Side-chain swaps in a minibinder against a DinB family protein

The target is a DinB family protein from Bacteroidota, possibly a single domain of it: MDNRITHWQSRLDRVSRSVEDEFGKLDVSSLNWKPNAEAWSIGQNLDHLITLNRTYFPILEATLAGTQSLPWTARLKPIRKFFGRMILKSVLPDRKRKIKTFVVWEPTESSLPESIVQRFLDHQKELWVRLETVLPLLDSGKVIPSPASGVIVYNLEDFFEIVVTHEERHLNQAREVLALHQQEAVGA

The starting binder has 66 residues: SMSLEEFQEALREFREIARDSVREIDNNPDLSPEEKARAKREVFEPFGILQRQFERYDEEEEALNQ

The structures and the effects on binding described here may be plausible, but all are computed and none is measured.

1. The first variant is E45G, made in the starting design, our initial reference. E45 sits in the binder's second helix and rests against target V151. The swap is expected to reduce affinity sharply, so E45 stays. Glycine hardly reaches V151, and binder I49 loses its contact with target F102. Removing the glutamate side chain and putting a poor helix former in its place may both contribute.

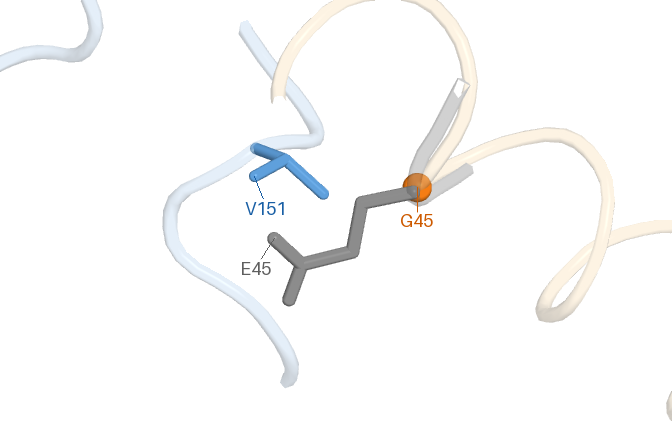
The E45G swap beside target V151, with the old side chain in gray, the new residue in orange and the target in blue. Here and below, any dashes link polar atoms that lie close in one sampled model; some don't hold up in repeat predictions, and the text doesn't count them.

2. N28L changes a binder loop residue that only grazes target W72. Computed binding goes down steeply, and the swap is dropped. The leucine cannot be placed with confidence, so contacts offer no explanation. Asparagine often supports turns that suit leucine poorly, and it may do so here.

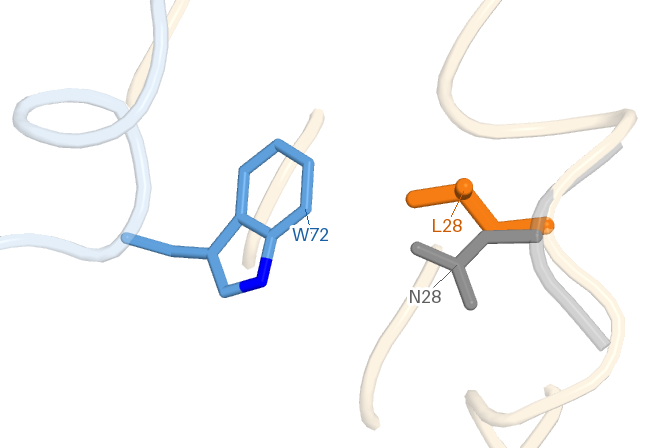
Position 28 in N28L, with target W72.

3. E42, in the second helix, touches target P71 and V151 and hydrogen-bonds to the backbone of W72. With E42S, the modelled interface deteriorates, and the reference stands. Serine contacts target T73 but keeps none of glutamate's interactions. Elsewhere, binder L50 gains target F83, while binder S1 loses a backbone hydrogen bond to target L92. Serine is probably too short to reach the W72 backbone.

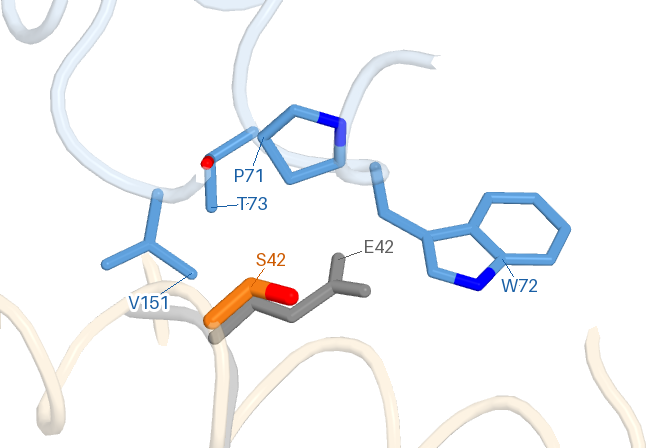
E42S among target P71, W72, T73 and V151.

4. Near the end of the second helix, L64I alters a residue with no consistent target contact. Computed binding is essentially unchanged, and we keep leucine. Isoleucine makes no lasting contact either, as one might expect for an exchange of isomers at the margin of the interface.

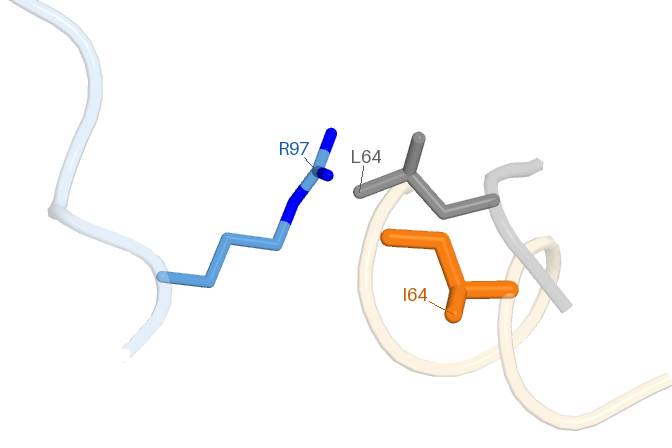
L64I and target R97, with the old binder superimposed on the new pose.

5. E45Y puts an aromatic ring in place of the glutamate lying against target V151. This variant is expected to be a much weaker binder and is set aside. Tyrosine still touches V151, and binder L50 gains target F83, so the contacts do not account for the drop. Taken with E45G, it suggests that touching V151 is not enough, and that glutamate's charge or shape matters.

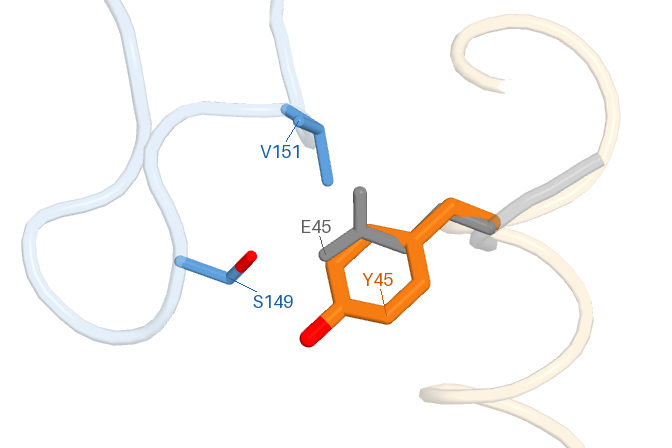
E45Y next to target S149 and V151.

6. E61, late in the second helix, forms a salt bridge with target R97, and the next swap is E61Y. The modelled interface is about as good as before, so the reference is retained. Tyrosine lies against R97 without the charge pairing. Either that contact compensates, or the salt bridge contributes little, as is common for exposed ones.

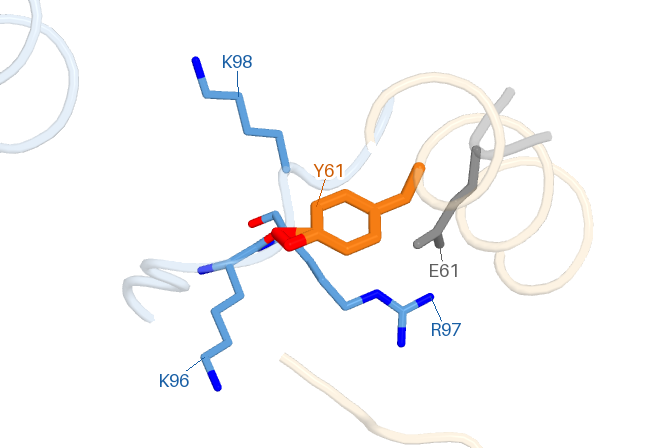
E61Y alongside target K96, R97 and K98.

7. I49K brings a positive charge to a second-helix position that contacts target F102 and I152. It is expected to reduce affinity severely and is not kept. The lysine has no reliable modelled placement. A likely reason is that these nonpolar neighbours suit isoleucine and offer nothing to offset stripping water from a charged group.

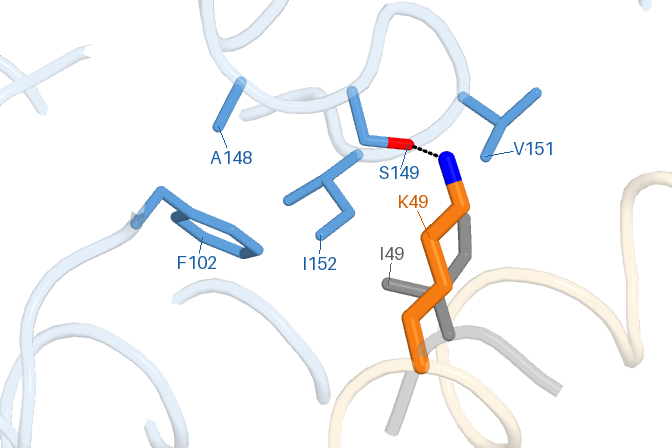
I49K with target F102, V151, I152 and nearby residues.

8. At the binder's N-terminus, S1 makes backbone-to-backbone hydrogen bonds with target K89 and L92, bonds to the backbone of R97 and touches K98. Swapping it for glycine, S1G, is expected to enhance affinity, and this variant becomes the reference. G1 keeps the K89 and L92 bonds and gives up the R97 and K98 contacts, while binder M2 gains target S90. The useful grip here seems to come from the main chain, which glycine may allow to settle more comfortably.

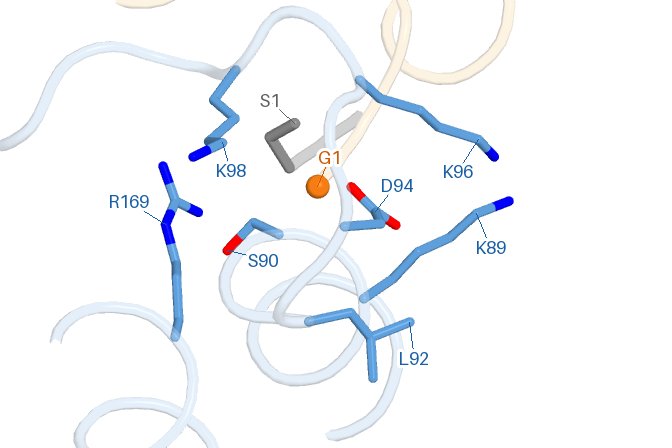
S1G amid target K89, S90, L92, D94 and K98.

9. S3D adds a negative charge to the N-terminal loop, where serine just brushes target K96 and R97. Computed binding holds level, and S3 stays. Aspartate is similarly distant from both, although binder I49 picks up target I152. Nearby opposite charges apparently offer little when the side chain does not engage them.

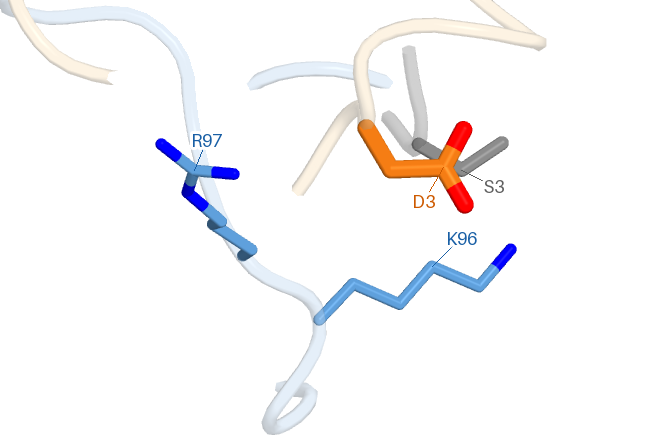
S3D near target K96 and R97.

10. In the current reference, E60 of the second helix leans on target K100. E60Q, which removes its charge, is expected to leave affinity about the same and is not adopted. Glutamine preserves the K100 contact, and binder E42 gains target V151. A side chain of similar length seems sufficient here.

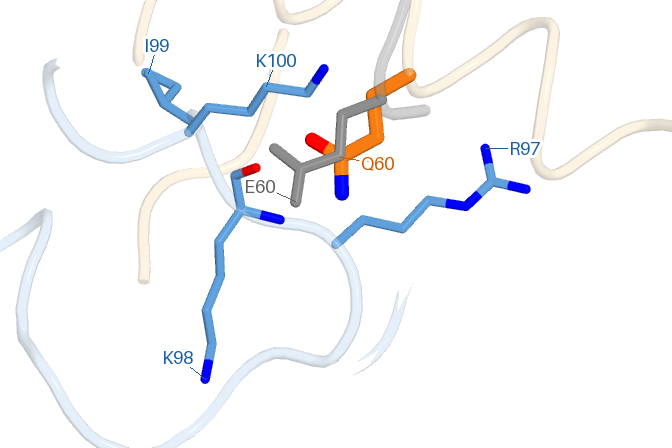
E60Q facing target R97, K98, I99 and K100.

11. E6D shortens a first-helix residue that forms a salt bridge with target K96. The modelled interface neither improves nor deteriorates appreciably, so glutamate remains. Aspartate pairs with both K96 and K89, while binder I49 and L50 gain target I152 and F82, respectively. Flexible lysines can probably accommodate either acid, and the added contacts bring no predicted benefit.

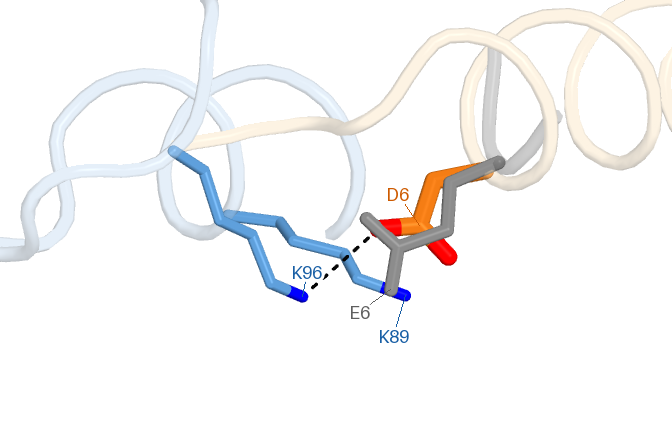
E6D with target K89 and K96.

12. Q53, in the second helix, hydrogen-bonds to the backbone of target K100 and touches F102. With Q53L, computed binding barely moves, and the reference is unchanged. Leucine loses the hydrogen bond but contacts both I99 and F102, and binder I49 gains target I152. Nonpolar contact may roughly repay the lost polar interaction.

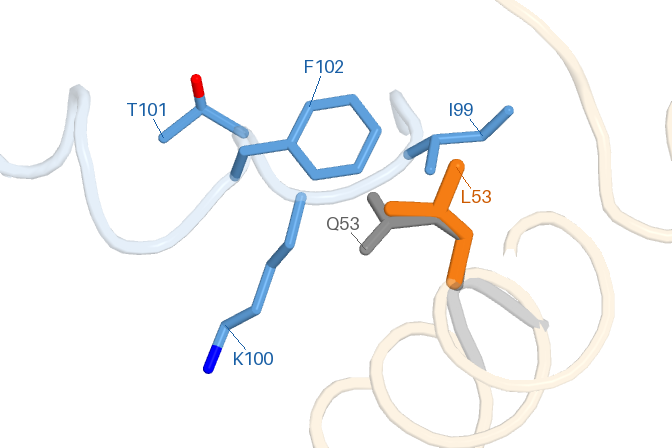
Q53L against target I99, K100, T101 and F102.

13. E42A trims the glutamate that, in this reference, touches target P71 and bonds to the W72 backbone. The result is expected to be a far weaker binder, so we keep E42. Alanine only skims target T73 and V151, and a new hydrogen bond from binder Y57 to target R97 evidently does not compensate. As with serine, the likely problem is that a short side chain cannot span the gap to the target backbone.

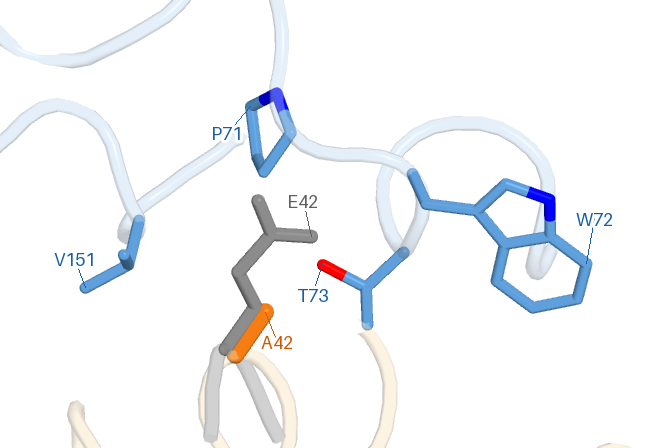
E42A with target P71, W72, T73 and V151.

14. I49W enlarges the isoleucine that now contacts target F102. Computed binding goes down, and the swap is discarded. Tryptophan meets target M86 and I152 instead, and binder L50 gains target F82. However, binder M2 loses target S90, and binder Q53 loses its bond to the K100 backbone. The ring may be too bulky for the neighbouring contacts to survive. With I49K, this suggests that the site selects for size as well as nonpolar character.

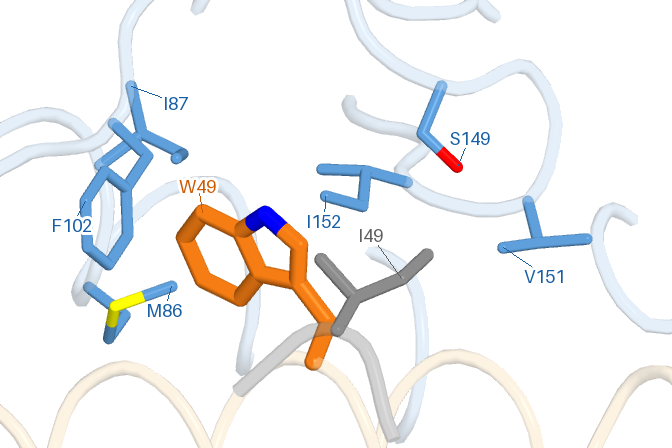
I49W among target M86, F102, V151 and I152.

15. I17, in the first helix, nestles against target P78, I79 and F82, and the swap is I17M. The modelled interface deteriorates, leaving the reference in place. Methionine keeps the same partners, and binder E13, D20 and E24 gain target K89, P78 and L76, respectively. At the N-terminus, though, G1 loses its bond to target L92, and M2 loses target M86 and K89. The longer side chain may shift the helix at the expense of that anchor.

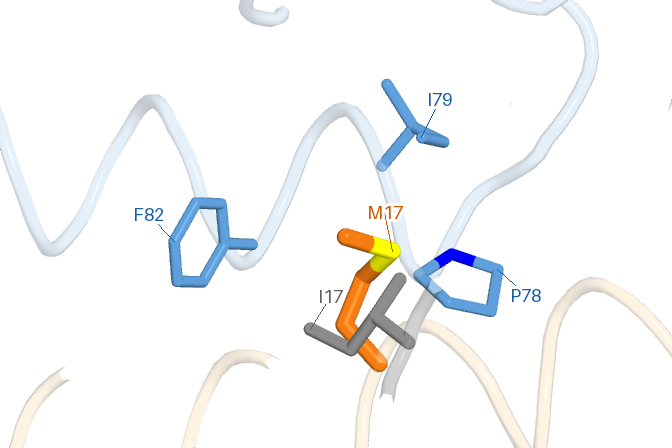
I17M beside target P78, I79 and F82.

16. E61D shortens the acid that pairs with target R97. No real change in affinity is expected, and E61 is retained. Aspartate touches R97 and maintains the salt bridge. Since tyrosine is also tolerated, this position appears to depend little on either length or charge.

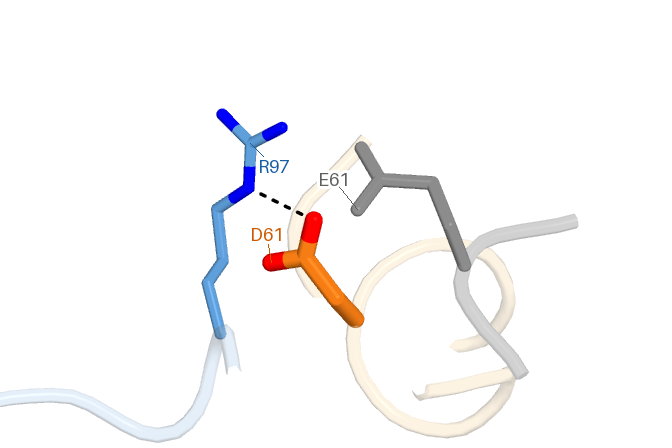
E61D and target R97, with the old binder overlaid on the new pose.

17. I25Y replaces a first-helix isoleucine lying against target W72. Computed binding falls a long way, and isoleucine stays. Tyrosine contacts W72 and also L76, but binder E42 loses target P71, and binder Y57 loses its side-chain contact with target R97. The larger ring may crowd the region around W72 and disturb the seating of the second helix.

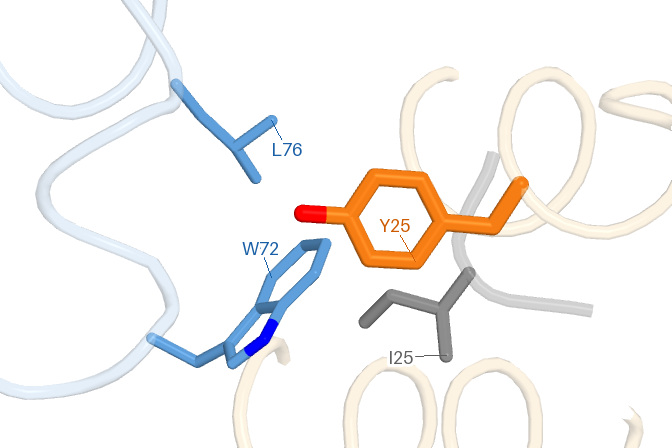
I25Y with target W72 and L76.

18. P46 lies within the second helix, touching target F83 and V151. The swap P46A is expected to enhance affinity, and it joins S1G in the new reference. Alanine keeps both partners. Binder E42 adds contact with target W72 and a hydrogen bond to the T73 backbone, and binder F7 gains target M86, while binder V43 and Y57 lose target T73 and K98, respectively. Alanine restores the backbone NH that proline lacks, probably allowing a more regular helix that presents E42 better.

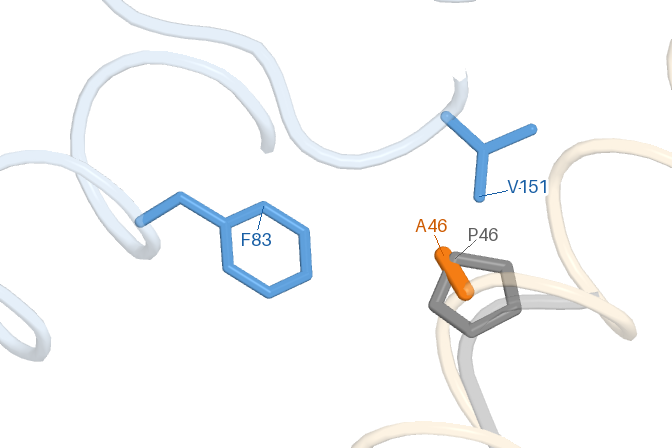
P46A against target F83 and V151.

The best design overall carries S1G and P46A. It has a confidently modelled interface and is expected to be a much stronger binder than the start. Its sequence is: GMSLEEFQEALREFREIARDSVREIDNNPDLSPEEKARAKREVFEAFGILQRQFERYDEEEEALNQ

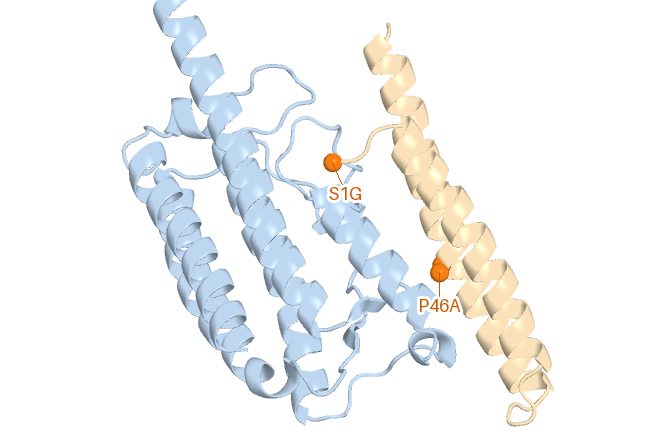
The final complex, with the target in pale blue, the binder in pale orange and the changed positions as orange spheres.

For this target, the predictions favor a closely fitted nonpolar core. Binder A10, F14, I17 and L50 cover the patch formed by target P78, I79, F82, F83 and M86. Binder I25, L31 and A39 meet target W72, and binder I49 meets target F102 and I152. Of these binder positions, only 17, 25 and 49 are tested, and each prefers isoleucine to the longer, bulkier or charged replacements tried.

The predictions also favor a few specific residues around that core. Glutamate at binder position 42 reaches the backbone of target W72 and T73, and glutamate at 45 lies beside target V151. Alanine is preferred to proline at 46, and asparagine to leucine at 28. Glycine at position 1 suits the backbone bonds to target K89 and L92, with binder M2 lying alongside.

Binder positions 3, 6, 53, 60, 61 and 64, mostly along the target's basic stretch from K96 to K100, tolerate the swaps tried but show no predicted gain. The changes to avoid are shortening E42, placing glycine or tyrosine at 45, putting a charge at 49, and enlarging the fitted isoleucines to reach more of the target.